# Nanobody substitutions against a lysozyme inhibitor

The target is a membrane-bound inhibitor of c-type lysozyme from Alphaproteobacteria: MRKAGILAIFGALMPLSAAGDVASASARAQQRDFDASMVVRCAQNPGETLVPCEASVARVPPTAAVVVRFPSGFARTLTFSAGDFLRGNATMSGVGRDTDWRLEGGTYHVRVDDQRFEIPEALVTGD

The starting binder is a 113-residue nanobody (VHH): QVQLQESGGGLVQAGGSLRLSCAASGNISDIHSMGWYRQAPGKEREFVAAIRRDGRTYYADSVKGRFTISRDNAKNTVYLQMNSLKPEDTAVYYCASGGLRYWGQGTQVTVSS

Co-folded model of the target and the binder:
């Protein structure tokens, strides 16, 4: 009996959602089950000055899901794991998939598409 | 492209110790954190331990005090020292890095009573 022709190495390629702590942190955030909140700086559109935004965090260490609400009422979820930015929440159309980030001076500088965020490291870690 | 290679798994009696290693190769400038997840049959993959480039560590509550994660930045290698092993620690252990973007193929750890 012969298996079909494409051999793939499955053990080295794992979907991010396979980690239980990531799924759990996301679920808590979706249920608004937050551990802390604070004001952060964010900008929704290109060229805008950073403004005060409400950020709330659900932590399932090492993962933190940070929900940032723009003044417009739109919210973006930023997911971190072990100090790395993992992703923004993406729509099925692919909105939210173009990201970049750095950690500098105790602050995460995150871009999701044209949105920009400054997230204190202490909010992510809980320290 | 980053490749992760685990080693050090095996069979050990309860109360014993093992040391897992994970060597990273390729474009390692993208690696800020490295760590370990594990998956027992019929269970979800769960977090074990992680270490950042700056030395900050994270542990699951179930392993805190028994497992120690460490990092040799010169070798781009992360170690998991597992002491006081229990049958409940039996699982495939996966190395992960880069915000869970890169994964090793896993190494089996079996703890017999």
């Amino acid at each position: 009996m012969r298996k079909a022709g494409i051999l793939a190495i499955f053990g080295a390629l794992m979907p991010l959602s396979a980690a239980g702590d990531v799924a759990s942190a996301s679920a808590r955030a979706q249920q608004r089950d937050f551990d802390a909140s604070m004001v952060v700086r964010c900008a929704q559109n290109p060229g805008e000055t950073l403004v005060p935004c409400e950020a709330s965090v659900a932590r399932v260490p090492p993962t933190a899901a940070v929900v940032v609400r723009f003044p417009s009422g739109f919210a973006r979820t930023l997911t971190f794991s072990a100090g790395d930015f993992l992703r923004g929440n993406a729509t099925m159309s692919g909105v939210g998939r173009d990201t970049d980030w750095r950690l500098e001076g105790g602050t995460y500088h995150v871009r999701v598409d044209d949105q920009r965020f400054e997230i204190p490291e202490a909010l992510v870690t809980g320290d | 492209q980053v490749q992760l290679q685990e080693s050090g798994g095996g069979l050990v009696q309860a109360g014993g110790s093992l040391r897992l290693s994970c060597a990273a190769s390729g474009n390692i400038s993208d690696i800020h954190s490295m760590g370990w997840y594990r998956q027992a049959p019929g269970k979800e993959r769960e977090f074990v331990a992680a270490i950042r480039r700056d030395g900050r560590t994270y542990y699951a509550d179930s392993v805190k005090g028994r497992f120690t994660i460490s990092r040799d930045n010169a070798k781009n290698t992360v170690y998991l020292q597992m002491n006081s092993l229990k049958p409940e620690d039996t699982a495939v252990y996966y190395c992960a890095s880069g915000g869970l973007r890169y994964w090793g193929q896993g190494t089996q750890v079996t703890v017999s009573s």

The site centres on target residues S81 to L86, including a loop at A82 and G83 and the acidic strand residue D84. The nanobody's CDRs meet this stretch and also reach target P62, W101 and E121, while its framework rests on target M14, A19 and P62. Numbering is sequential along each chain, rather than by an antibody scheme.

All structures and binding outcomes here are computed, not measured. Each variant is built on and compared with the template, the best design up to that point. Substitutions are always in the binder.

## 1. Y58→F and G98→R

If the binder takes on Y58→F and G98→R, its engagement with the target will likely be severely impaired. In the template, Y58 of CDR2 lies against target P62 and A82, and G98 of CDR3 only grazes target D84. The variant loses a hydroxyl and gains a long, positive side chain. It has no reliable pose, so neither change can be singled out, and the starting design remains the template.

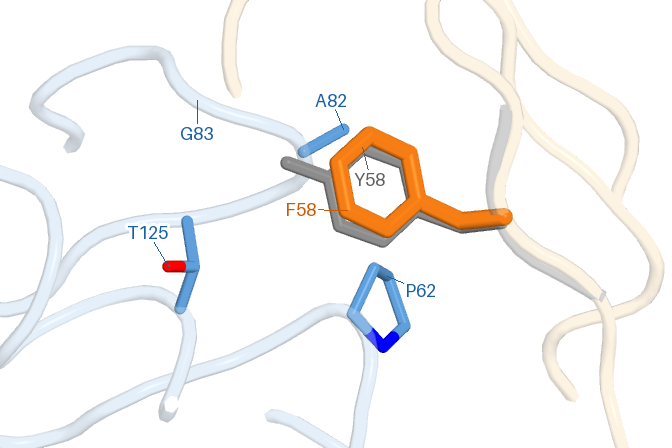
Y58→F overlaid on the template pose near target P62, A82 and G83, with the old side chain gray, the new one orange and target residues blue. Each close-up shows one of several predicted models, with close polar atoms joined by dashes; the description keeps to bonds found in a majority of the models.

## 2. R52→F and Y58→S

With R52→F and Y58→S, predicted binding comes out far weaker than for the template. R52 in CDR2 forms a salt bridge with target E121 and touches target A82. Phenylalanine cannot pair with the acid, and serine offers little to replace the Y58 ring against target P62. Either loss could explain why no convincing complex emerges.

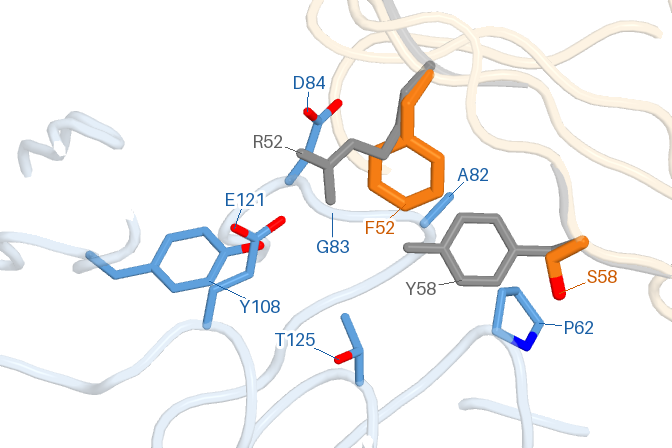
R52→F and Y58→S overlaid on the template pose near target P62, A82 and E121.

## 3. A50→I and G99→W

The modelled interaction between the target and the A50→I, G99→W variant suffers badly. A50 in CDR2 just brushes target A82, while the backbone of G99 in CDR3 hydrogen-bonds to target D84. Both substitutions add bulk and might hold the binder away from this stretch, though the pose is too uncertain to tell.

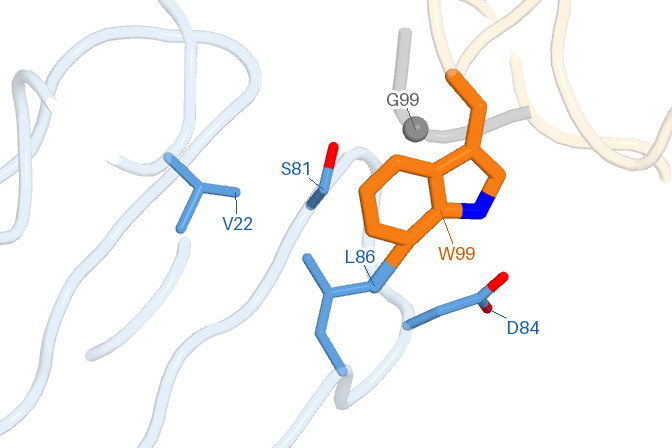
G99→W near target S81, D84 and L86.

## 4. R52→Q and Y58→V

Relative to the template, R52→Q with Y58→V greatly weakens the predicted association. Glutamine is polar but lacks the charge that pairs R52 with target E121. Valine is hydrophobic but lacks the broad face that Y58 presents to target P62 and A82. No dependable pose is found, and the two effects cannot be separated.

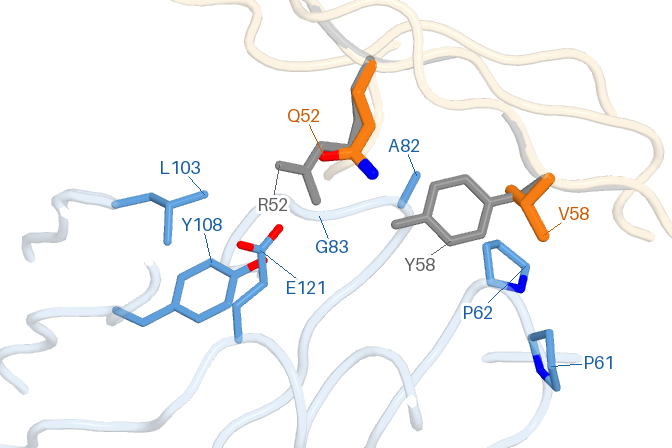
R52→Q and Y58→V overlaid on the template pose near target P62, A82 and E121.

## 5. S33→K

With S33→K, the binder may well bind the target far less avidly, according to the prediction. S33 in CDR1 hydrogen-bonds to target D84. Lysine might seem a natural partner for an aspartate, yet the variant has no well-defined pose. The position probably needs a short hydrogen-bonding group, with lysine too long to fit.

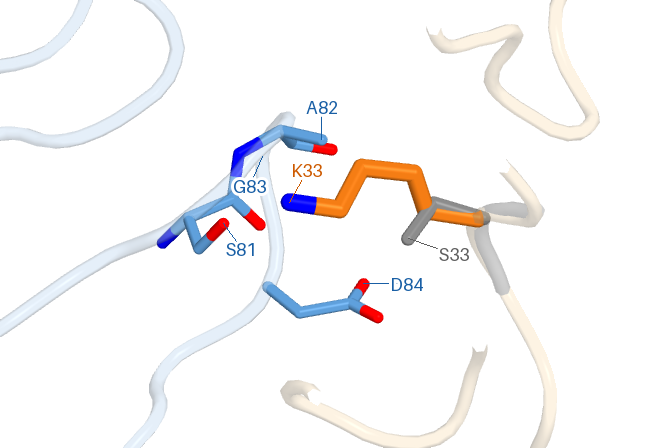
S33→K overlaid on the template pose near target A82, G83 and D84.

## 6. G99→E

If the binder takes on G99→E, its engagement will likely be sharply impaired. The substitution puts a negative side chain on the residue whose backbone bonds to target D84, and no credible pose remains. Charge repulsion, crowding or the loss of glycine's backbone freedom could each be responsible.

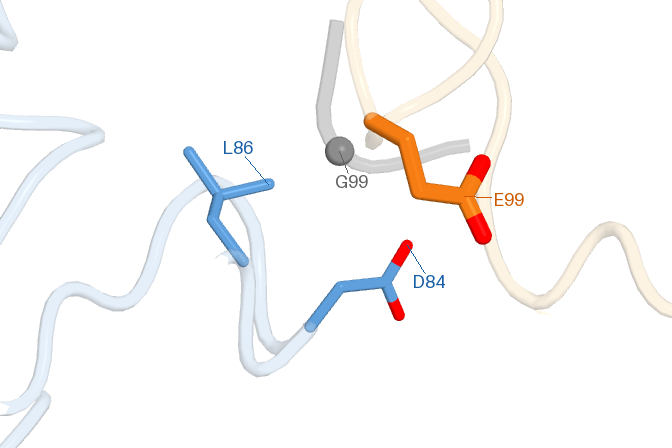
G99→E near target D84 and L86.

## 7. R52→Y and R101→F

With R52→Y and R101→F, computed binding comes out much weaker than for the template, and the binder cannot be placed with confidence. R101 in CDR3 has no stable target contact to lose, whereas R52 has its salt bridge to target E121. That makes R52 the likelier cause, although it is never changed alone.

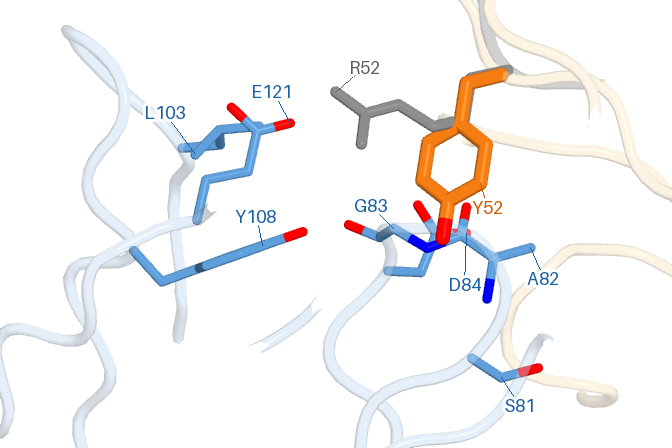
R52→Y overlaid on the template pose near target A82, Y108 and E121.

## 8. H32→N

The predicted interaction between the target and the H32→N variant benefits. H32 in CDR1 leans against target W101. Asparagine instead hydrogen-bonds to target D84, and the pose shifts. A compact amide is a good donor for a carboxylate, and adding it to the bonds around D84 appears to be worth more than the ring contact. This variant becomes the template.

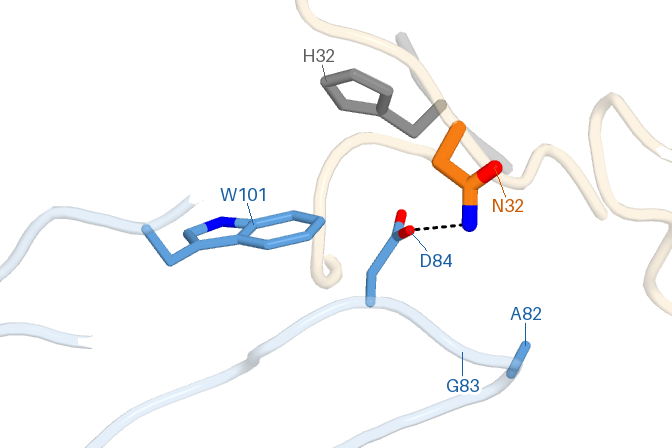
H32→N near target D84 and W101.

## 9. G98→A and G99→M

Relative to the new template, G98→A with G99→M strongly weakens the modelled association and leaves no trustworthy pose. G98 makes only slight contact with target D84, while G99 bonds to it through the backbone. Methionine is uncharged, so this result suggests that any sizeable side chain at 99 is a problem, although G98→A may contribute.

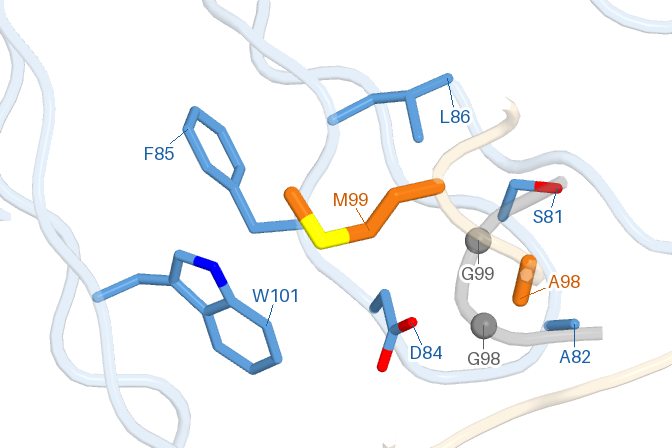
G98→A and G99→M near target S81, D84 and L86.

## 10. R56→S

With R56→S, the binder is expected to bind the target much less avidly. In the template, R56 of CDR2 rests on target T125 and forms a salt bridge with target D127, the last residue of the chain. Serine keeps no lasting contact, and the pose moves. Arginine's reach and charge seem to anchor this edge of the interface.

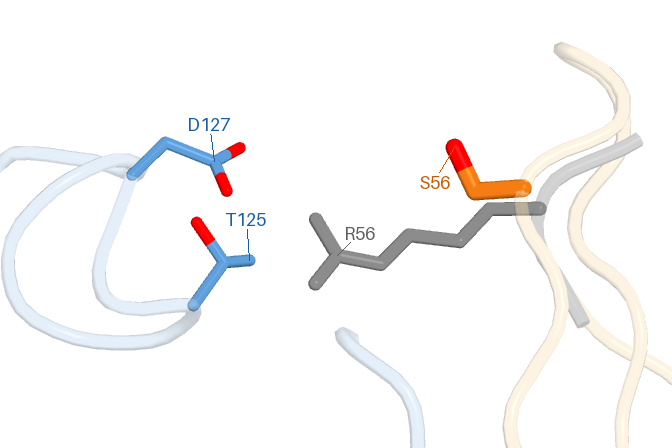
R56→S near target T125 and D127.

## 11. S33→T and Y58→P

If the binder takes on S33→T and Y58→P, its engagement will likely be heavily impaired. S33 now sits against target A82 and bonds to target D84 through both backbone and side chain. Threonine keeps the hydroxyl but adds a methyl group, while proline removes the ring from target P62 and A82 and may distort the binder's strand. With no reliable pose, the cause stays open.

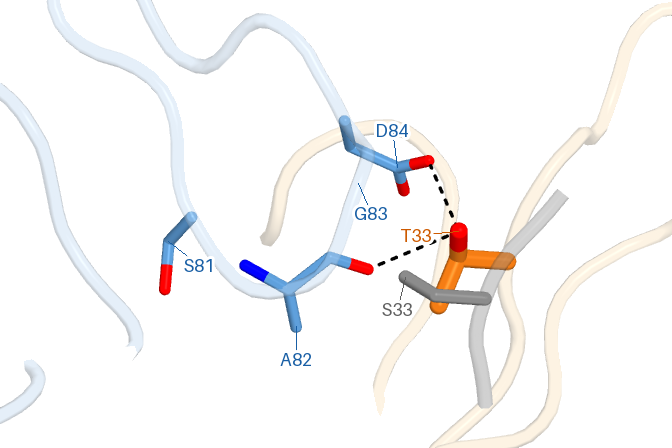
S33→T near target A82, G83 and D84.

## 12. N32→S and R101→E

With N32→S and R101→E, predicted binding comes out far below that of the template. Serine may be too short to keep the N32 hydrogen bond to target D84. R101 only skims target M14, but reversing its charge could be unfavorable against an acidic site. The variant yields no firm pose to distinguish these explanations.

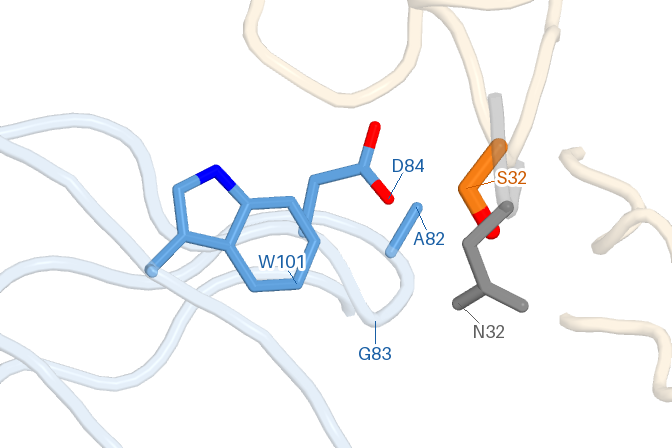
N32→S near target D84 and W101.

## 13. S33→R and Y58→G

The computed interaction between the target and the S33→R, Y58→G variant suffers greatly, with no settled pose. Arginine, like lysine, is probably too long for the place S33 occupies against target A82 and D84. Glycine also strips away the side chain covering target P62, so either change could be enough.

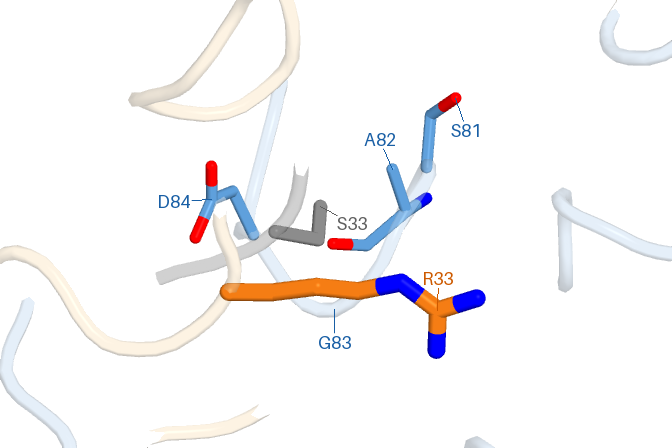
S33→R near target A82, G83 and D84.

## 14. R56→Q and L100→F

Relative to the template, R56→Q with L100→F drastically weakens the predicted association. Glutamine cannot form the salt bridge to target D127, which fits the result for serine at this position. L100 in CDR3 touches target L86, and a rigid ring may fit there less well. The pose is unresolved, leaving that contribution unknown.

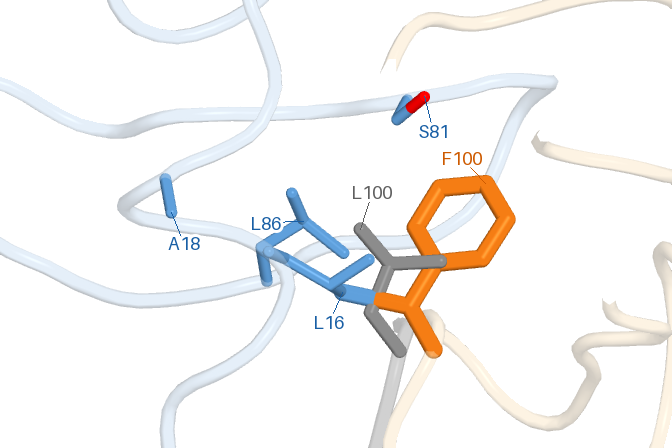
L100→F near target L16, S81 and L86.

## 15. Y58→W and R101→K

With Y58→W and R101→K, the binder is predicted to bind the target more avidly. W58 keeps the tyrosine's contacts with target P62 and A82 and extends to target G83 as the pose shifts. K101 retains the positive charge but loses the faint contact with target M14. The wider ring is a plausible source of the gain, though it is not tested alone. Both substitutions enter the template.

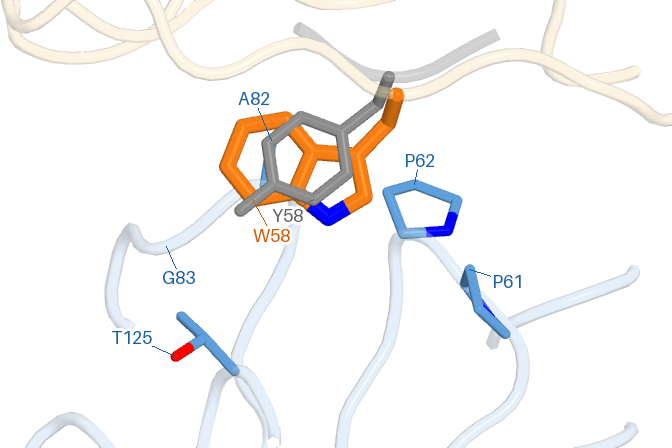
Y58→W near target P62, A82 and G83.

## 16. G98→F and Y102→D

If the binder takes on G98→F and Y102→D, its engagement will likely be enhanced. Where G98 hardly reaches target D84, F98 nestles against target L16, S81, A82 and D84. Position 102 in CDR3 has no persistent contact before or after.

The pose shifts again, bringing binder Y37 onto target L16 and binder R45 onto target M14, while binder K101 hydrogen-bonds to the backbone of target L86. The ring probably fills space that glycine leaves empty, but an indirect role for D102 cannot be excluded. Both substitutions are kept.

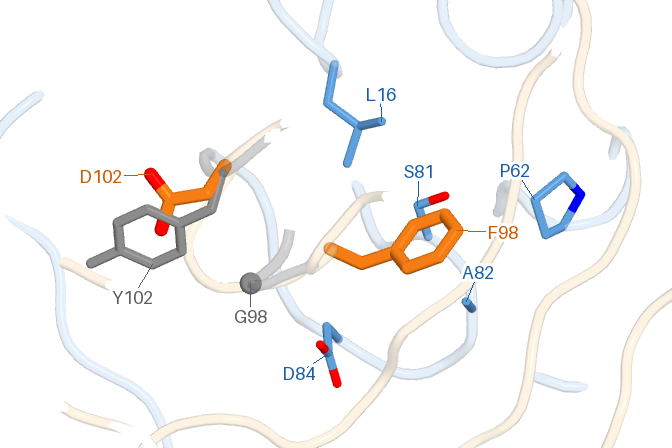
G98→F and Y102→D, with the previous binder overlaid on the new pose, near target L16, S81, A82 and D84.

## The resulting design

Variant 16 is the best design overall, with a confidently modelled interface and much stronger predicted binding than the start. It carries H32→N, Y58→W, G98→F, R101→K and Y102→D: QVQLQESGGGLVQAGGSLRLSCAASGNISDINSMGWYRQAPGKEREFVAAIRRDGRTWYADSVKGRFTISRDNAKNTVYLQMNSLKPEDTAVYYCASFGLKDWGQGTQVTVSS

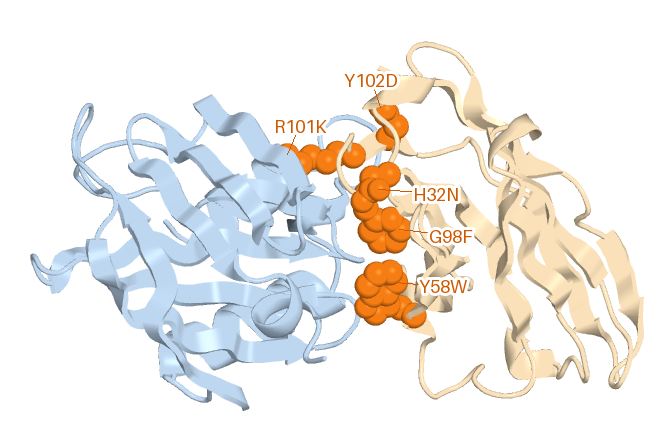
The final complex, with the target pale blue, the binder pale orange and the side chains that differ from the start shown as orange spheres.

## What the target wants

The predictions favor compact hydrogen-bonding partners around target D84: the binder's N32, S33 and the backbone of G99. They also favor long, positive side chains at binder positions 52 and 56, where arginines pair with target E121 and D127.

Large aromatic rings suit the neighboring surfaces, with binder W58 over target P62, A82 and G83, and binder F98 between target L16 and the S81 to D84 stretch. Binder K101 reaches target L86. In the framework, Y37, R45 and W103 cover target residues from M14 to D21, and F47 meets target P62.

The models argue against a long side chain at binder position 33, replacing G99, or removing the charge at 56. Losing R52 or shrinking the ring at 58 also looks unfavorable, although that evidence comes only from paired substitutions.